# Minibinder designs against a pyridoxamine 5'-phosphate oxidase-related protein

The target was the pyridoxamine 5'-phosphate oxidase-related FMN-binding protein from the Microgenomates group.

Target sequence: MKLTEKDKKEILTFLGKHKLMSLGTYYKEPWAAPVYYLFDDDLNFYFVSGTKTIHAQNILKNPKVSITIADSKQNPNGKKVGFQARGNATKVTSVSEIKDIIIVWNKRGFVPVTYKIFKKVWKSRFYKVKLNRLQIFDENQTGVKEVRNWKI

Starting binder sequence: SLLGHLLEIAKSTKDFFVRRIRAGQKFAEATIKEAFFLMKQMLSDLIKFALEAEGGSPEENEKKHKALMKEVNKEAKRLEEIALKEARK

This is the structural model for those sequences.
């Protein structure tokens, strides 16, 4: 299914409502870790992590990753809202690219949170996730139990 | 340039506050001051990251870091005052 500009806007709106994602990585064994994320208008994700974390080490060996974002307050009896995706994660080595994502995020209004994300205790680096597939559940917008799926 | 990138981030921090204040949002002065303080800490780390990638000696990098932070602190103070003035209107 091809991603339209309308679909992208709806996805960006959902992503803006949350701050934390679960990141899936794999090297010999699967691993899941919660990380705070930034994103750009092309649906690339960014996060900061110490280079010695399990997920950062897994990414060095295998860039394939998965992402899920869900409202932790979601009632099991209520309408489901969630985001699932897969893609490739790489370490960001360009100060210019780091600057660009910070400026984009500052326009979205999360300036104090953005700067706190960078202040992890260990040697930290920016990581970028480029998606190749994503799905969104949003029963509040669709009114039914539907999963919308895009390959990109 | 590295300094140029750092100053672009500082400007975007000021623009975040000015735009929202002009649109009617209120910020405590302490919130504005904290944001600029945290920004300067992050920019200091970003300088270290960039200089390590260039491969200079620790002594050279410390000298460059100090010089860059002097320029960053000067511009950050100016931009912070702009945001604070806007909040006081």
């Amino acid at each position: 299914m091809k991603l339209t500009e309308k679909d992208k806007k709806e996805i960006l709106t959902f992503l803006g409502k949350h701050k934390l994602m679960s990141l899936g990585t794999y090297y010999k064994e699967p691993w899941a870790a919660p990380v705070y994320y930034l994103f750009d208008d092309d649906l690339n994700f960014y996060f900061v992590s110490g280079t010695k974390t399990i997920h950062a080490q897994n990414i060095l060996k295998n860039p394939k990753v998965s992402i899920t974002i869900a409202d932790s307050k979601q009632n099991p009896n209520g309408k489901k809202v969630g985001f699932q995706a897969r893609g490739n994660a790489t370490k960001v080595t360009s100060v210019s690219e780091i600057k660009d994502i910070i400026i984009v995020w500052n326009k979205r209004g999360f300036v104090p949170v953005t700067y706190k994300i960078f202040k992890k205790v260990w040697k930290s680096r920016f990581y970028k996730v480029k998606l190749n597939r994503l799905q969104i559940f949003d029963e509040n917008q669709t009114g039914v139990k539907e999963v919308r799926n895009w390959k990109i | 340039s590295l300094l140029g990138h750092l100053l672009e981030i500082a400007k975007s921090t000021k623009d975040f506050f000015v735009r929202r204040i002009r649109a009617g949002q209120k910020f405590a002065e302490a919130t504005i001051k904290e944001a600029f303080f945290l920004m300067k800490q992050m920019l200091s780390d970003l300088i270290k990251f960039a200089l390590e990638a260039e491969g200079g000696s620790p002594e050279e990098n410390e000298k460059k870091h100090k010089a860059l932070m002097k320029e960053v602190n000067k511009e950050a103070k100016r931009l912070e005052e702009i945001a604070l003035k806007e909040a006081r209107k």

All structures and binding outcomes below were computed by a prediction model rather than measured.

## Design 1: L2K, L46F

Mutating the starting binder with L2K and L46F was predicted to impair binding severely. L2, on the binder's first helix, had only grazed the target's V95, while L46, on the second, had rested against the target's V95 and I98. Phenylalanine may have been too bulky there, but the model could not place the variant reliably, and L2K may have contributed. The starting binder remained the working design.

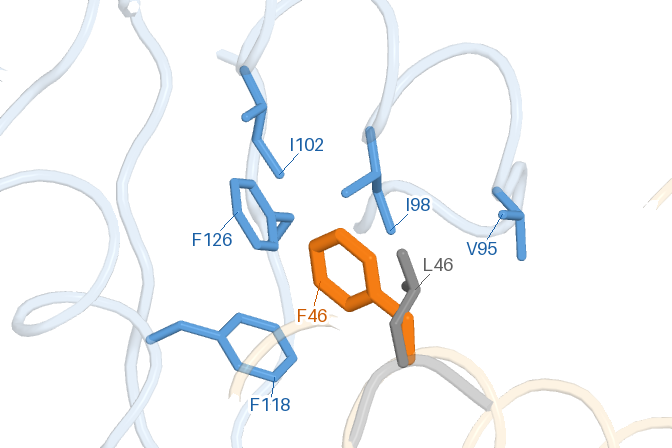
L46F overlaid on the earlier pose near V95, I98 and F118, with the old side chain gray, the new one orange and target residues blue. In every panel, a dashed line is a polar contact in that particular model; a bond that most other predictions lack is treated as absent in the text.

## Design 2: M42L, E52M

With M42L and E52M, the binder was much less likely to bind, by the model, and neither mutation was kept. No dependable complex emerged. M42, on the second helix, had nestled against the target's I102, Y115 and F118, whereas E52 had made no lasting contact. That suggested M42L as the cause, since branched leucine cannot always fill the space of a flexible methionine.

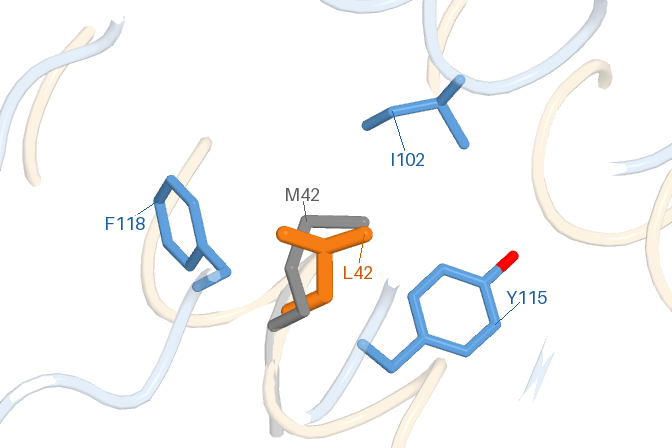
M42L overlaid on the earlier pose beside the target's I102, Y115 and F118.

## Design 3: I9L, E34D, L46M

The combination of I9L, E34D and L46M was predicted to weaken binding greatly and was dropped. The binder settled in a different position. Its residue 9, on the first helix, left the target's K99 and I102 for W105 and N106, and its residue 46 left V95 and I98 for I102 and F126. D34 lost the faint contact of E34 with the target's K116. Even these conservative mutations apparently disturbed the fit when combined.

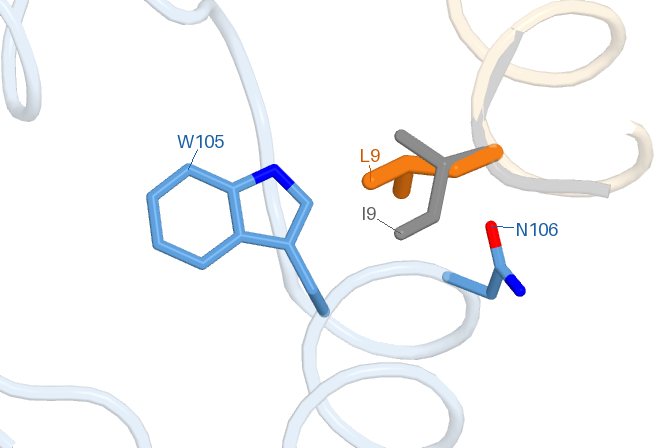
I9L near the target's W105 and N106, with the old binder overlaid on the new pose.

## Design 4: A35N, L38M, L43V

A35N, L38M and L43V, all on the second helix, were together predicted to improve binding. Binder residue 35 traded a light touch on the target's Y115 for one on P112 and V113. Residue 38 stayed against the target's Y115 but exchanged K116 for T114, and residue 43 remained outside the interface.

Elsewhere, the binder's L46 gained the target's F118 and W122, and its R20 formed a hydrogen bond to the backbone of the target's N106. Better seating of the helices may have explained the gain, though no single mutation could be credited. This became the working design.

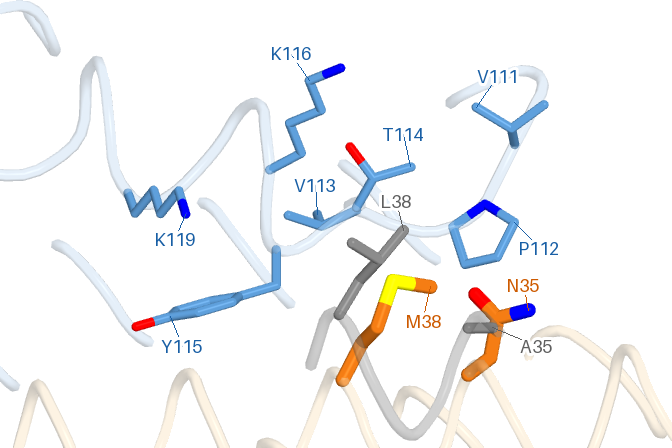
L38M and A35N beside the target's P112, V113, T114 and Y115.

## Design 5: S12H, Q41V, M42L

Adding S12H, Q41V and M42L was predicted to be highly damaging, so the working design stood. The binder's S12 had hydrogen-bonded to the target's N106, Q41 had lain against the target's Y115, and M42 against V113, Y115 and F118. Histidine might have crowded a site suited to serine, but with three interface residues altered and no trustworthy complex, the cause stayed unresolved.

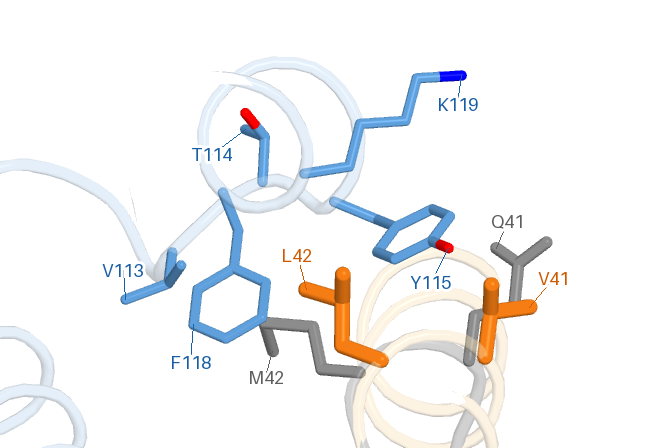
M42L and Q41V overlaid on the earlier pose near the target's V113, Y115 and F118.

## Design 6: M38G, A53K

The binder carrying M38G and A53K outperformed the working design in silico and replaced it. M38 had leaned on the target's T114 and Y115, while G38 only brushed Y115. Further along the second helix, K53 just reached the target's T93, where alanine had made no stable contact. The contacts did not readily explain the gain. Removing a side chain may have given the target's Y115 room, although A53K could also have helped.

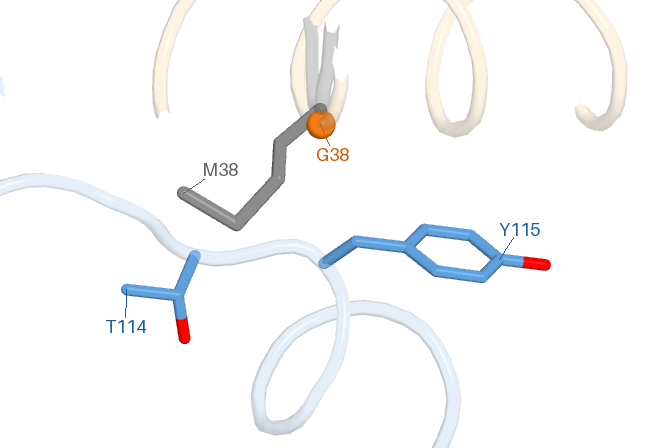
M38G next to the target's T114 and Y115.

## Design 7: E8R, R20H, N35H

E8R, R20H and N35H were predicted to be tolerated, with essentially no change, and were not adopted. The binder's E8 had formed a salt bridge with the target's K99. R8 put a positive charge near that lysine, but also met the target's I103, perhaps compensating. H20 lost the arginine's hydrogen bonds to the target backbone at N106 and G109, and H35 lay against the target's P112 as N35 had. These polar interactions therefore seemed dispensable.

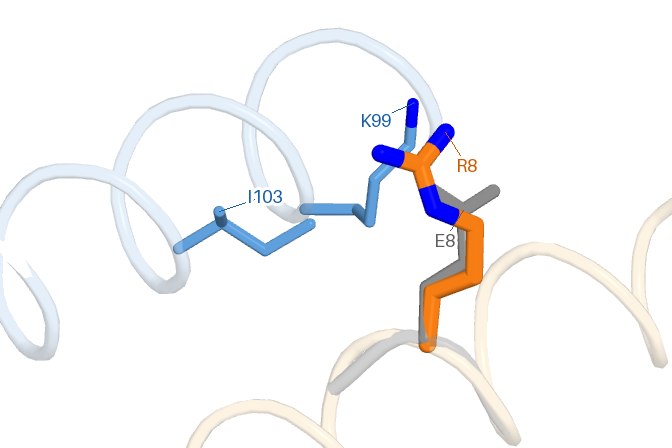
E8R beside the target's K99 and I103.

## Design 8: I9L, R20G, M42S

By the model, I9L, R20G and M42S made the binder far less likely to bind, and they were discarded. Its placement became uncertain. I9 had sat against the target's K99 and I102, and R20 had bonded to the target backbone. Small, polar serine probably could not replace M42 against the target's V113, Y115 and F118, though I9L or a helix-loosening glycine may have shared the blame.

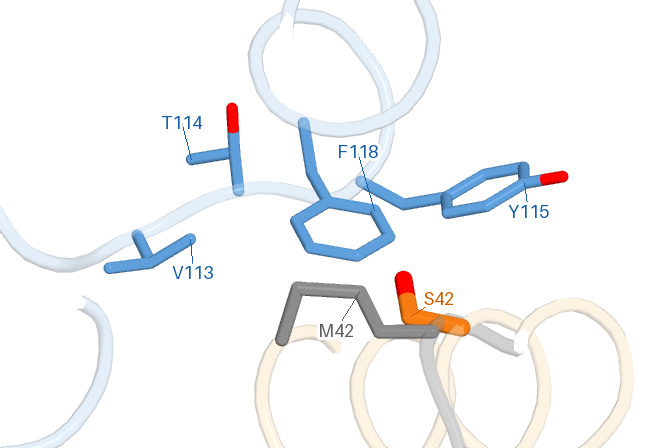
M42S overlaid on the earlier pose near the target's V113, Y115 and F118.

## Design 9: R20H, N35F, F49Y

R20H, N35F and F49Y left predicted binding about the same, and the working design was retained. H20 again gave up the backbone hydrogen bonds, while F35 touched the target's T114 as well as P112. Y49, on the second helix, preserved the phenylalanine's contacts with the target's V95 and W122 and added a hydrogen bond to the backbone of T93. Gains may have offset losses, or each may have mattered little.

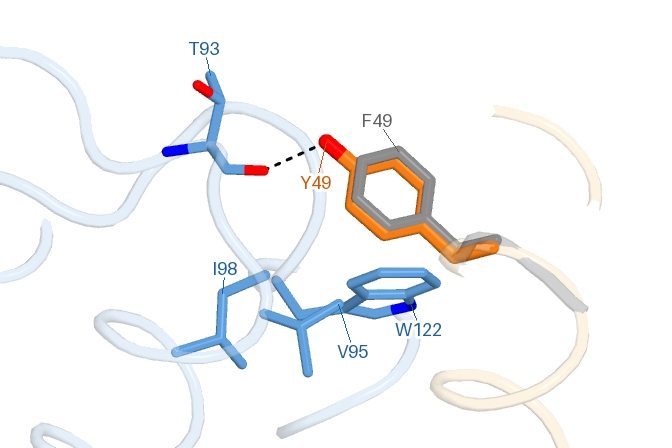
F49Y among the target's T93, V95, I98 and W122.

## Design 10: L2I, R19K, L46Y

A variant with L2I, R19K and L46Y underperformed badly in silico and was set aside. On the first helix, residues 2 and 19 lost only marginal contacts, with the target's V95 and with its N106 and K107, respectively. L46 had fitted among the target's I98, F118 and W122, but Y46 lay against V95 and K99, and the binder moved. As with phenylalanine, a ring may have been too large for this site.

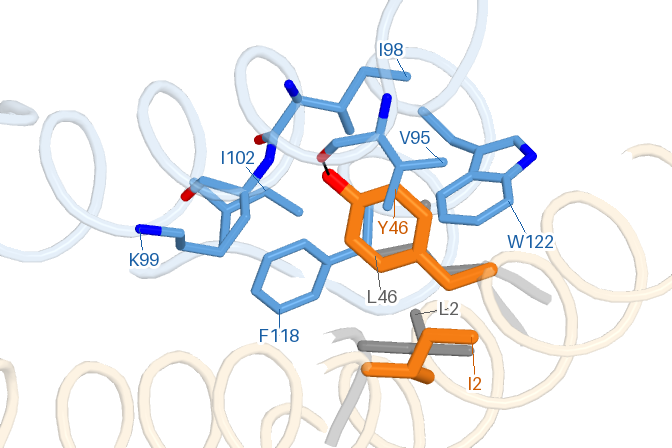
L46Y and L2I, shown with the target's V95, I98, K99, F118 and W122.

## Design 11: R19Q, N35D, M42L

Together, R19Q, N35D and M42L were predicted to weaken binding, and none was carried forward. Q19 fell away from the target, and D35 added the target's Y115 to its contact with P112. L42 kept the target's Y115 and F118 but swapped V113 for W122, while the binder's L46 lost F118. Leucine may thus have unsettled the neighboring hydrophobic contacts.

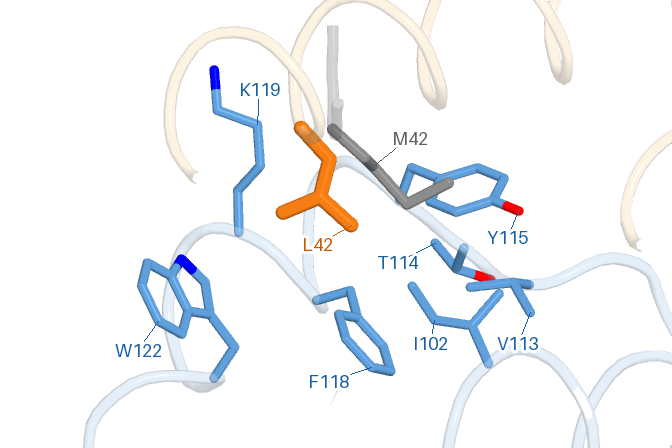
M42L among the target's V113, Y115, F118 and W122.

## Design 12: G38A, M42L

Pairing G38A with M42L was predicted to impair binding, leaving the working design in place. A38 skimmed the target's Y115 just as glycine had. L42 held the target's F118 and picked up I102, but lost V113 and Y115. That loss seemed the likelier cause, although the added methyl group at binder position 38 could not be ruled out.

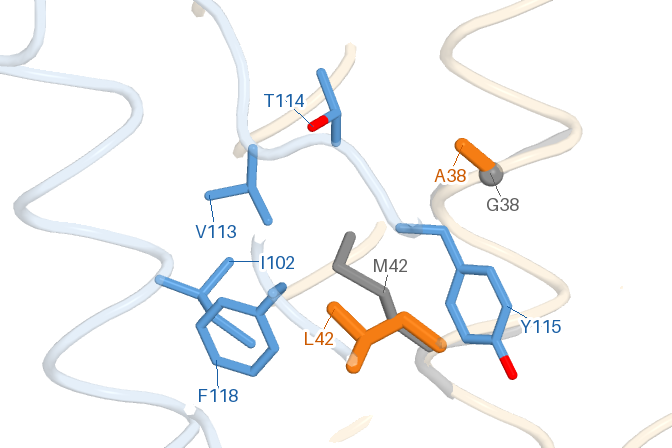
M42L and G38A near the target's I102, V113, Y115 and F118.

## Design 13: R19S, N35H

The mutations R19S and N35H were predicted to be neutral and were not retained. S19 gave up the arginine's glancing contacts with the target's N106 and K107, and H35 stayed against the target's P112. Both binder positions appeared permissive.

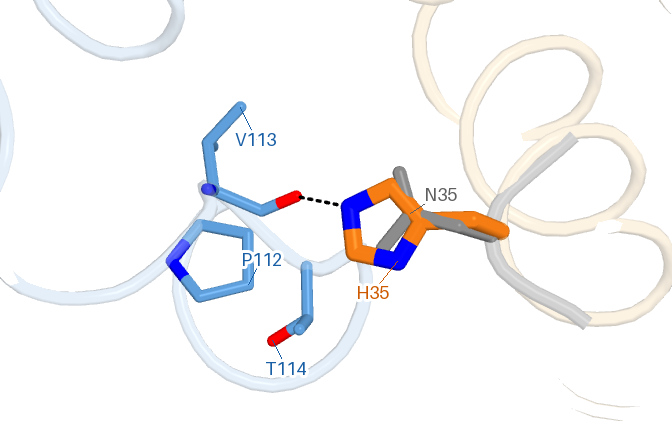
N35H beside the target's P112, V113 and T114.

## Design 14: R19E, N35H, G38V

R19E, N35H and G38V were predicted to be very damaging as a set and were rejected. E19 made no persistent contact, and H35 touched the target's V111 and P112. V38 pressed against the target's P112 and Y115, and the binder's M42 lost the target's V113. Since N35H had been tolerated before, suspicion fell on R19E or G38V. The branched valine may have propped the helix away from the target.

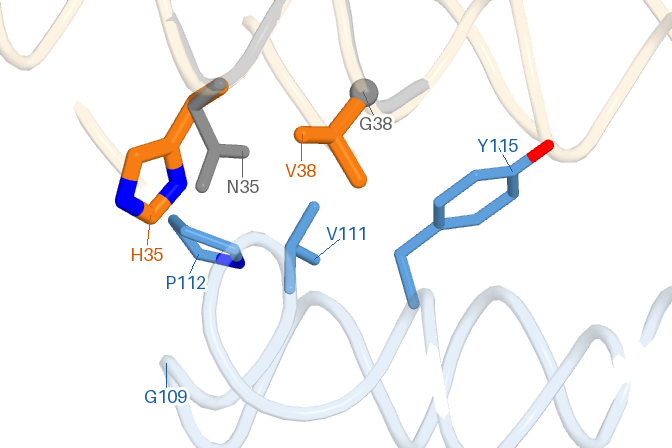
N35H and G38V near the target's V111, P112 and Y115, with the old binder overlaid on the new pose.

## Design 15: Q41E, M42K

With Q41E and M42K, the binder fell far behind the working design in silico, and the mutations were dropped. The model found no convincing arrangement. Q41 had rested on the target's Y115, and M42 on its V113, Y115 and F118. Placing charges against this largely nonpolar patch was probably costly.

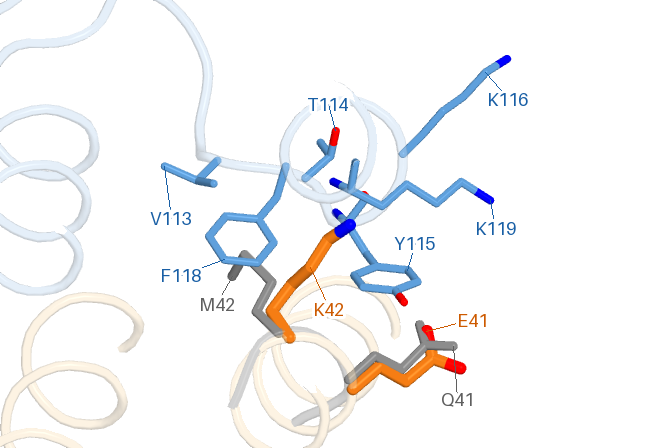
M42K and Q41E overlaid on the earlier pose near the target's V113, Y115 and F118.

## What the target wanted from a binder

Design 6 was the best overall. It differed from the start by A35N, L38G, L43V and A53K, had a confidently modelled interface and was predicted to bind far better.

Final binder sequence: SLLGHLLEIAKSTKDFFVRRIRAGQKFAEATIKENFFGMKQMVSDLIKFALEKEGGSPEENEKKHKALMKEVNKEAKRLEEIALKEARK

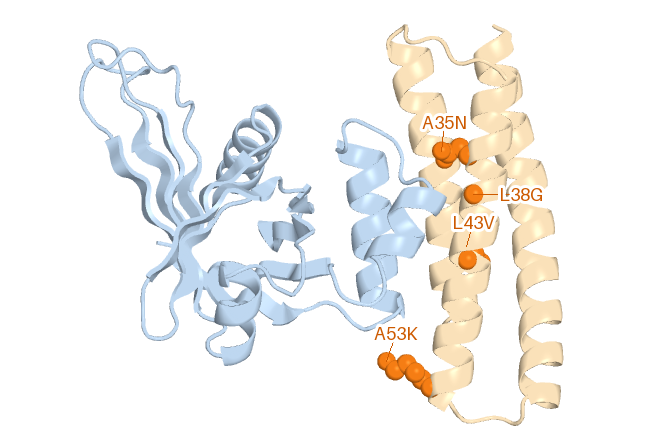
The final complex, with the target pale blue, the binder pale orange and side chains that differ from the start as orange spheres.

The predictions favored a hydrophobic core on the binder's second helix: M42 against the target's V113, Y115 and F118, L46 among I98, F118 and W122, and phenylalanine or tyrosine at 49 against V95 and W122. The binder's Q41 and D45 flanked the target's Y115, with D45 hydrogen-bonding to it. On the first helix, I9 met the target's K99 and I102, S12 bonded to N106, and F16 covered V111 and P112.

Glycine appeared to suit binder position 38, while positions 8, 19, 20 and 35 accepted some substitutions without gain. The predictions argued against leucine, serine or lysine at 42, aromatics or methionine at 46, leucine at 9 and valine at 38. Every design changed several residues at once, so these preferences remained inferences.